The binder, an 85-residue minibinder, covers a surface of an InsO family transposase from Actinomycetes (the sequence may be a single domain of it). Aromatic side chains on the target's strands, neighboring loops and parts of nearby helices make up this surface.

Target sequence: MRGRGFPEDDVGRRADTRPDLVLRDFRPDPSAVDIRWCGDITYIPTDEGWLYLATVIDIASRRVVGRATADHLRTELVADALRAACHQRRPAGSVIFHSDRGCQYTSLELALLADQLGVRLSAGRTGQCWDNALAESFFAALNNELIGIQPWPSRSAAHTAIFEWIESWYNLDRLHSSLDDRSPADYEAALAA

Starting binder: MKVEVTLKHDGKEEKATIEEEELPFRPVELDTDDNFVVLGIFKKKDYAIVVVDVYDKKSDEVKTYKLKVPLEDLGKIVVDVDKLQ

Predicted starting complex, target first:
């Protein structure tokens, strides 16, 4: 079995002279925390209309490290989530921030903020990051376990429930098979030990 | 019951068929050159509200339109964003 297995050998060769920089190797690495983050936006229905949730998730640990909500899709929503992630994590080195929702993530405003925070945006290389299993897993869990099980009378009620669900359940206790049946917090704690 | 949705803007359209039981958890999205549009249908006791958020990619602003729809008209919802202005 080809290790943790990215079939990129031929792809790197077809990318002509550019070296195969990543090798698409995402094997677990204790130093991988706060190296690559993913952002996305989820739509939460409420009786007042949509509540938009922007999240920043650490690719290695699956931990939600930043989140923000708004009643709008302006760039400020994503900027707030990224700022929250940087405030909480205070990463020592440069972080690559990936996203596959382009319009808010490619704005000049966000690029200037990322530069101030020491974060490298991957918007010009969309399709190379966590596209999919990770995002789908988080959103499916949120929808199946919280959002879709009851109506929400207001944006405020949904916001409070979501933040509690993320901090008190998803990050702390929710087990992931990809983390050897550990929660994101337990996985990160094990790395620090 | 099925809800047939057609969302139009700037010469593009998105169509969806949504089971009534999926409302409001099934948005309809339309991505155009200048806008990203999100449509939701929120059923109330005696009517439904169709909420349309139109994000302008150049200005980074959002306009929200709320359209009150009689429940008997839920079978077919057509929203042309160009006509909401």
């Amino acid at each position: 079995m080809r290790g943790r297995g990215f079939p990129e050998d031929d792809v790197g060769r077809r990318a002509d002279t550019r070296p195969d920089l990543v090798l698409r190797d995402f094997r677990p690495d204790p130093s991988a925390v706060d190296i690559r983050w993913c952002g996305d936006i989820t739509y939460i229905p409420t009786d007042e209309g949509w509540l938009y949730l922007a999240t920043v998730i650490d690719i290695a640990s699956r931990r939600v490290v930043g989140r923000a909500t708004a009643d709008h899709l302006r760039t400020e929503l994503v900027a707030d989530a990224l700022r929250a992630a940087c405030h909480q994590r205070r990463p020592a080195g440069s972080v690559i921030f990936h996203s596959d929702r382009g319009c808010q993530y490619t704005s000049l405003e966000l690029a200037l903020l990322a530069d101030q925070l020491g974060v490298r945006l991957s918007a010009g290389r969309t399709g190379q990051c966590w596209d999919n299993a990770l995002a789908e897993s988080f959103f499916a869990a949120l929808n199946n376990e919280l959002i879709g099980i009851q109506p929400w009378p207001s944006r405020s009620a949904a916001h409070t429930a979501i933040f509690e669900w993320i901090e008190s359940w998803y990050n702390l206790d929710r087990l992931h098979s990809s983390l050897d049946d550990r929660s994101p917090a337990d996985y990160e704690a094990a790395l620090a030990a | 019951m099925k809800v047939e949705v057609t969302l139009k803007h700037d010469g593009k359209e998105e169509k969806a068929t949504i089971e009534e039981e999926e409302l409001p958890f099934r948005p309809v999205e339309l991505d155009t050159d200048d806008n990203f549009v999100v449509l939701g249908i929120f059923k109330k006791k005696d009517y439904a509200i169709v909420v349309v958020d139109v994000y302008d990619k150049k200005s980074d602003e959002v306009k929200t339109y709320k359209l009150k729809v009689p429940l008997e008209d839920l079978g077919k919802i057509v929203v042309d964003v160009d006509k909401l202005q």

All structures and binding effects here are computed predictions, with no laboratory measurement behind them. Mutations are always in the binder, and the parent is the best design so far.

## Variant 1

Q: What do P24F, P27I and E29Y do to the starting design?

A: They are predicted to destabilize the complex greatly. In the parent, loop residues P24 and P27 rest on target P45 and Y43/W50, respectively, while E29 hydrogen-bonds to target Y43 and forms a salt bridge with R101. The variant cannot be placed reliably, so its contacts and the responsible mutation are unknown.

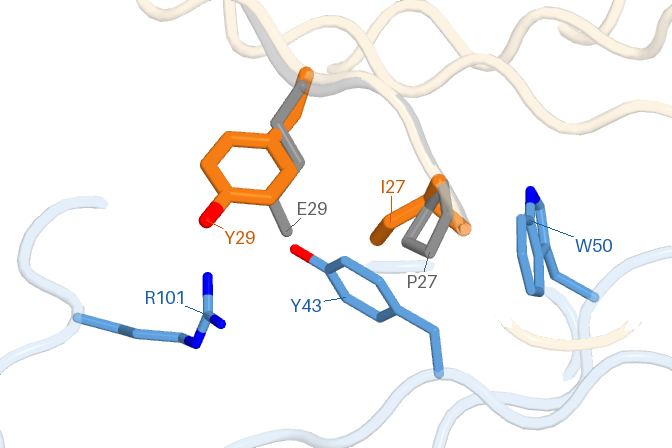
E29Y and P27I laid onto the parent's pose near target Y43, W50 and R101, with old side chains gray, new ones orange and target residues blue. Each close-up shows one of several predicted models, with close polar atoms joined by dashes; some don't hold up in repeat predictions, and the text doesn't count them.

## Variant 2

Q: How does V51E, in strand 5, fare?

A: It is expected to enhance affinity greatly. Valine only grazes target W50, whereas glutamate packs against it, perhaps thanks to its longer reach. The gain comes despite the loss of binder K44's salt bridge to target D47. This variant becomes the parent.

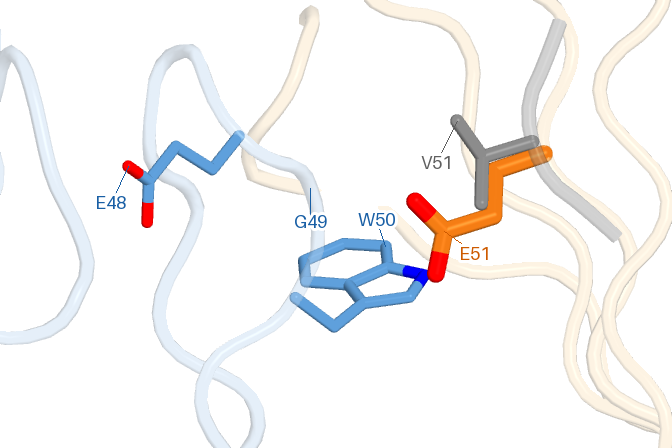
V51E beside target E48, G49 and W50.

## Variant 3

Q: What about E19D, F25Y and Y65F?

A: The set is predicted to be neutral. Positions 19 and 65 have no lasting target contact before or after. Loop residue 25 keeps target P45 but loses I147 and G148, and binder E29 loses its salt bridge to target R101, suggesting these contacts are dispensable. The parent stays.

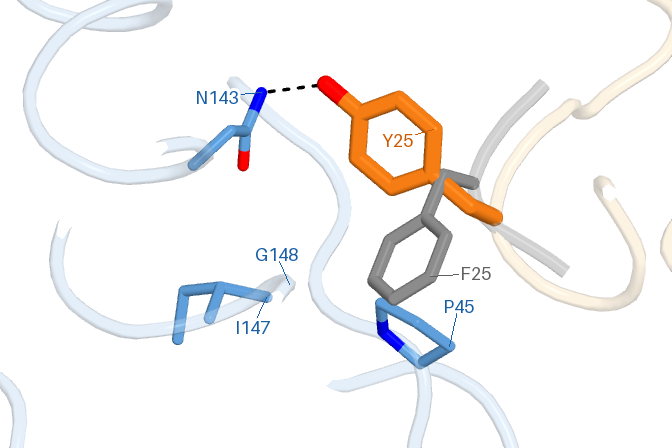
F25Y near target P45, N143, I147 and G148.

## Variant 4

Q: What happens with Y55W, in strand 5?

A: It scores below the parent and is dropped. Tyrosine lies against target L73, R74 and C103 and hydrogen-bonds to T75. Tryptophan touches only C103 and Q104, so the larger ring may fit poorly among this parent's side chains.

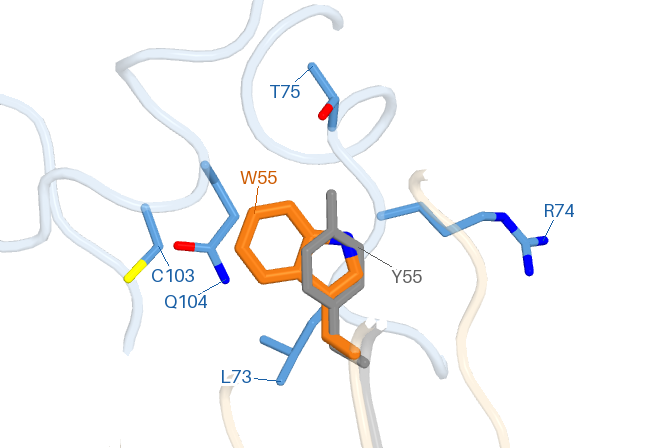
Y55W among target L73, R74, T75, C103 and Q104.

## Variant 5

Q: How do F42Q, K44Y and Y55N compare with the parent?

A: The variant is expected to be a far weaker binder. It removes the F42 ring that covers target P45, G49 and W50, the lysine that bonds to the backbone of target D47, and the Y55 ring. Losing two aromatic groups could be costly, but no dependable pose emerges to show what fails.

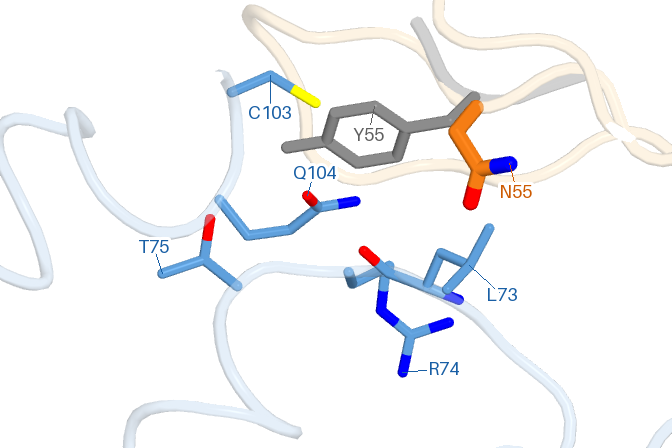
Y55N laid onto the parent's pose near target L73, R74, T75, C103 and Q104.

## Variant 6

Q: What if Y55W comes with E4N and E51Q?

A: The combination is predicted to be deleterious. Position 4 stays off the interface. Q51 only brushes target G49 and W50, binder V38 loses W50, and W55 meets target R74, C103 and Q104 but not L73 or T75. Since Y55W alone also scores lower, the other mutations' share is unclear.

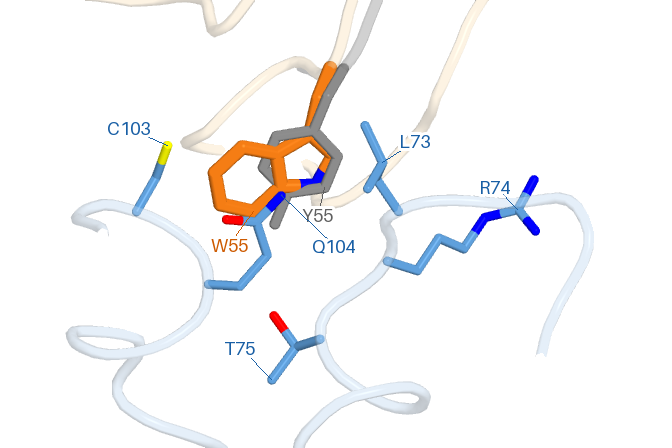
Y55W near target L73, R74, T75, C103 and Q104.

## Variant 7

Q: And Y55W with P27A and V62A?

A: This set is predicted to stabilize the complex greatly. A27 retains proline's contacts with target Y43 and W50. Residue 62, in strand 6, moves from target L73 to R74, W55 now spans L73, R74, C103 and Q104, and binder D53 gains packing on target Y52. The smaller alanine at 62 may let the sheet settle closer, though it is not tested alone. All three mutations enter the new parent.

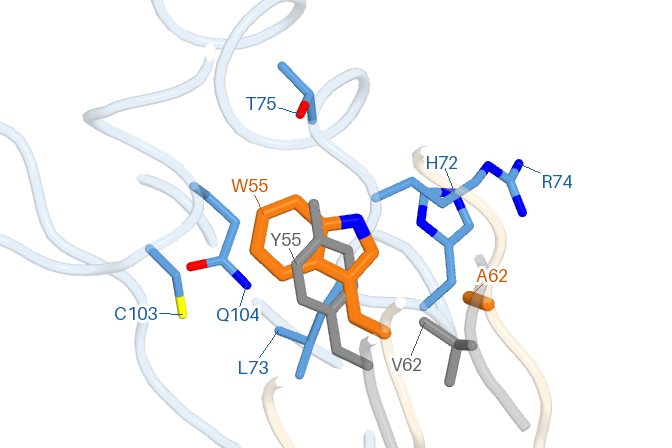
Y55W and V62A beside target L73, R74, C103 and Q104.

## Variant 8

Q: What follows from F25Y plus the reversions A27P and W55Y?

A: The variant scores level with the parent, which is kept. Positions 25 and 27 retain their partners, and Y55 trades target Q104 for a hydrogen bond to T75. With two mutations undone at no evident cost, V62A looks the likeliest source of the previous gain.

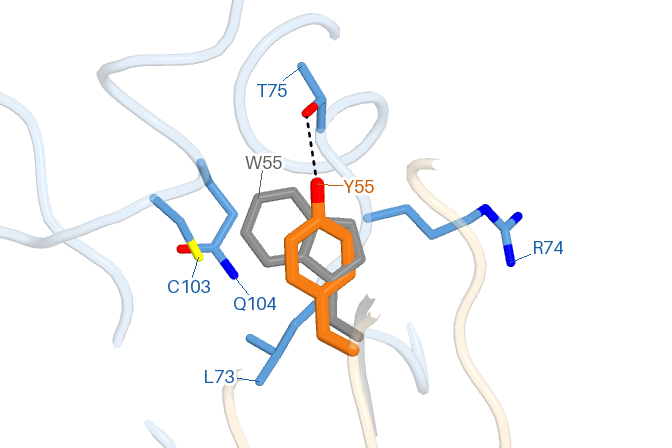
W55Y near target L73, R74, T75, C103 and Q104.

## Variant 9

Q: What is the effect of A27S, D31Q and V38A?

A: They are expected to reduce affinity sharply. S27 still meets target Y43 and W50, and position 31 still skims C103. In strand 4, however, V38 reaches target Y43, W50 and L73, while alanine reaches only Y43. Binder K57 also leaves target C103. Lost hydrophobic packing at 38 is a plausible but unisolated cause.

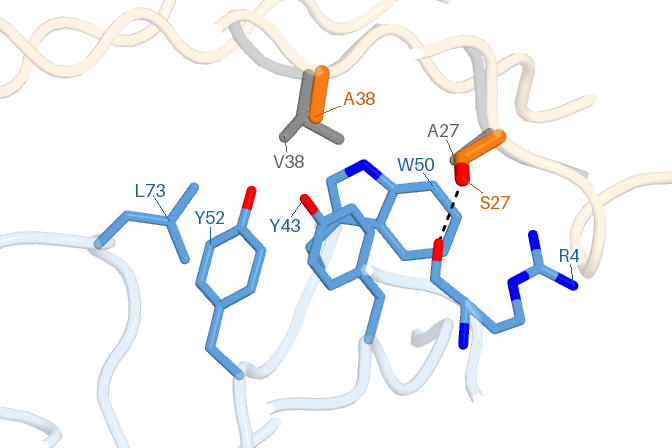
V38A and A27S near target Y43, W50, Y52 and L73.

## Variant 10

Q: Where do P24I, A27F and E51Y leave the design?

A: It scores far below the parent, and the binder shifts. I24 hardly reaches target P45, and F27 keeps Y43 but loses W50. Y51 packs on target G49 and W50, replacing glutamate's light contacts, which include R155. Binder K44 and K66 lose their hydrogen bonds to the backbone of target D47 and E48. The added rings may be too bulky here.

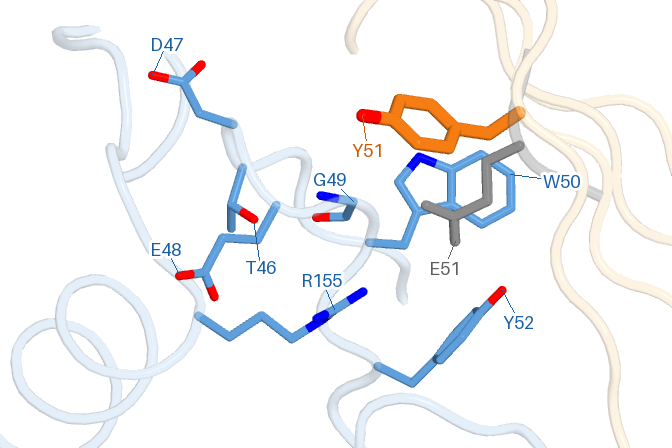
E51Y beside target D47, E48, G49, W50 and R155.

## Variant 11

Q: How do F25G, R26T and N35D fare?

A: No real change in affinity is predicted, so the parent stays. G25 gives up packing on target P45 and G148 for glancing contact with P45 and W50. Position 26 stays marginal at W50, and 35 remains off the interface.

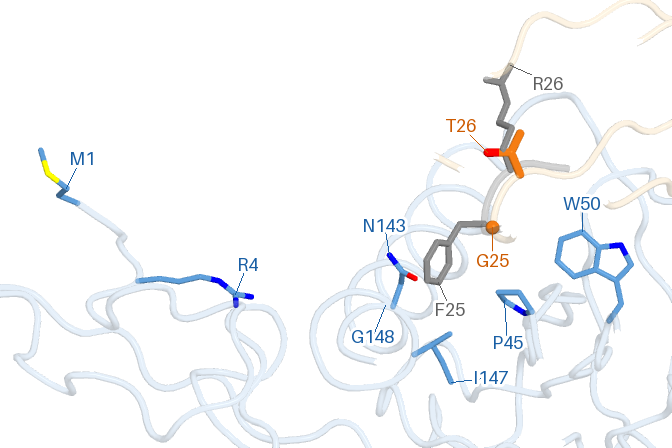
F25G and R26T near target P45, W50 and G148.

## Variant 12

Q: What about F25M, V38F and E51R?

A: The trio is predicted to be strongly deleterious. M25 adds contacts with target N143 and I147, but F38 exchanges W50 for Y52, and R51 brings positive charge near target R155. Binder E29 loses target Y43, and K44 loses its bond to D47. Crowding at 38 and repulsion at 51 could both contribute.

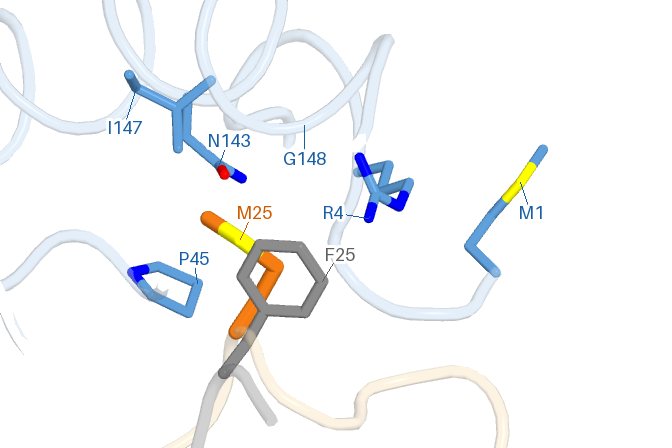
F25M near target P45, N143, I147 and G148.

## Variant 13

Q: What does W55T do alone?

A: It is predicted to be neutral and is not adopted. Tryptophan's packing on target L73, R74, C103 and Q104 dwindles to a faint touch on L73. In this parent, a large ring at 55 appears optional.

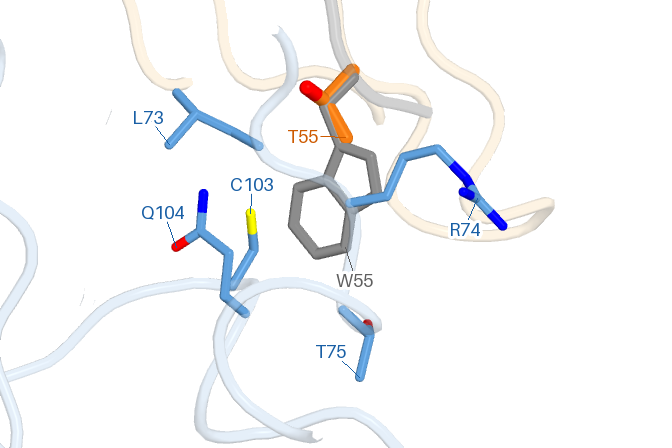
W55T near target L73, R74, C103 and Q104.

## Variant 14

Q: What does E19P do in strand 2?

A: It scores on a par with the parent, which is retained. Proline often disrupts strands, but neither residue holds a target contact here, and the modelled interface tolerates the swap.

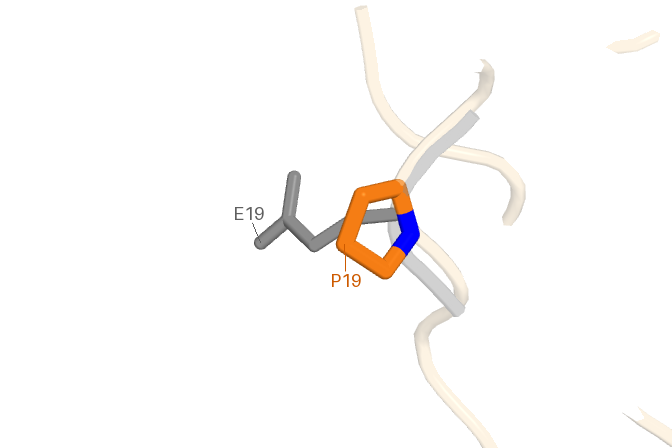
E19P, with no target residue close enough to draw.

## Variant 15

Q: How do E29Q, E51Q and E61Y turn out?

A: A much weaker binder is expected. Q29 still packs on target Y43 but loses the hydrogen bond, Q51 no longer reaches Y52 or R155, and Y61 gives up a light touch on R74. Binder K66 also loses its bond to target E48. Removing three negative charges near target arginines may hurt, though their effects cannot be separated.

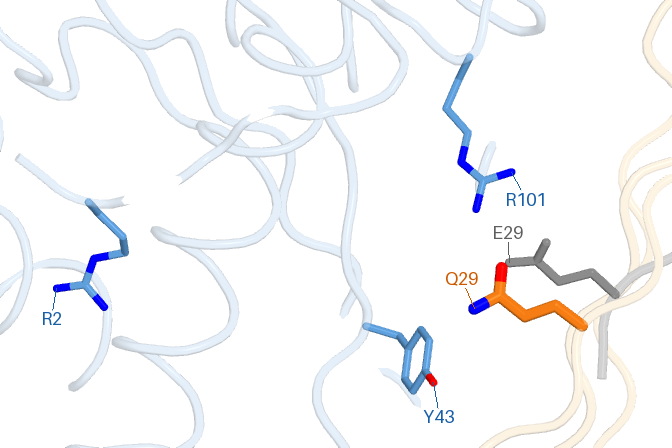
E29Q near target R2, Y43 and R101.

## Variant 16

Q: What does F25G do alone?

A: It is predicted to be neutral, leaving the parent in place. Packing on target P45 and G148 again gives way to slight contact with P45 and W50, so the ring seems to add little.

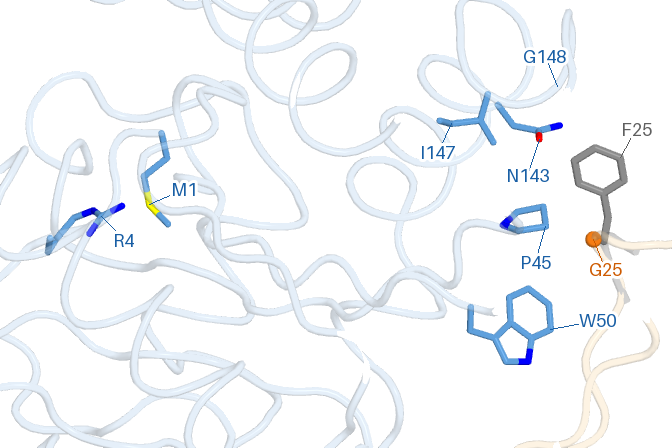
F25G near target P45, W50, I147 and G148.

## The final design

The best design is variant 7, carrying P27A, V51E, Y55W and V62A. It scores far above the start, and its interface is predicted with confidence.

Final sequence: MKVEVTLKHDGKEEKATIEEEELPFRAVELDTDDNFVVLGIFKKKDYAIVEVDVWDKKSDEAKTYKLKVPLEDLGKIVVDVDKLQ

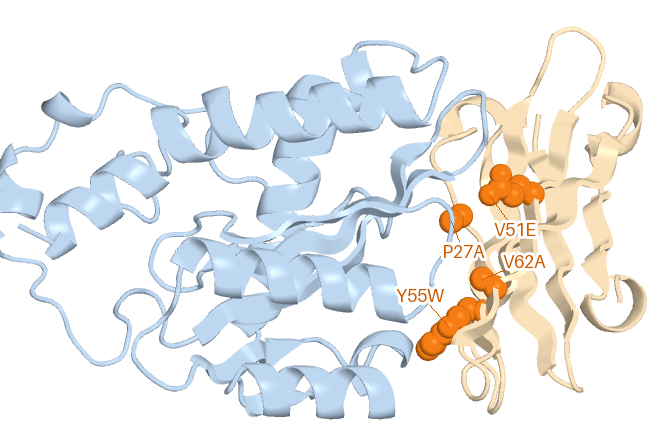
The final complex, with the target pale blue, the binder pale orange and side chains that differ from the start as orange spheres.

The predictions favor nonpolar cover over target Y43, P45, W50 and L73, supplied by binder P24, F36, V38, F42 and a compact alanine or proline at 27. Hydrogen bonds surround it, from binder E29 to target Y43, D53 to Y52, D60 to T75, and K44 and K66 to the D47/E48 backbone. Glutamate at 51 is the one gain shown in isolation, and alanine at 62 is favored by inference. Position 25 is permissive, as is 55 in the designs with A62.

The changes to avoid are tryptophan at 55 alongside V62 and, more tentatively because they come only in combinations, bulk at 24 or 27, resizing V38, a polar residue at 42, and removing the negative charge at 29 or 51.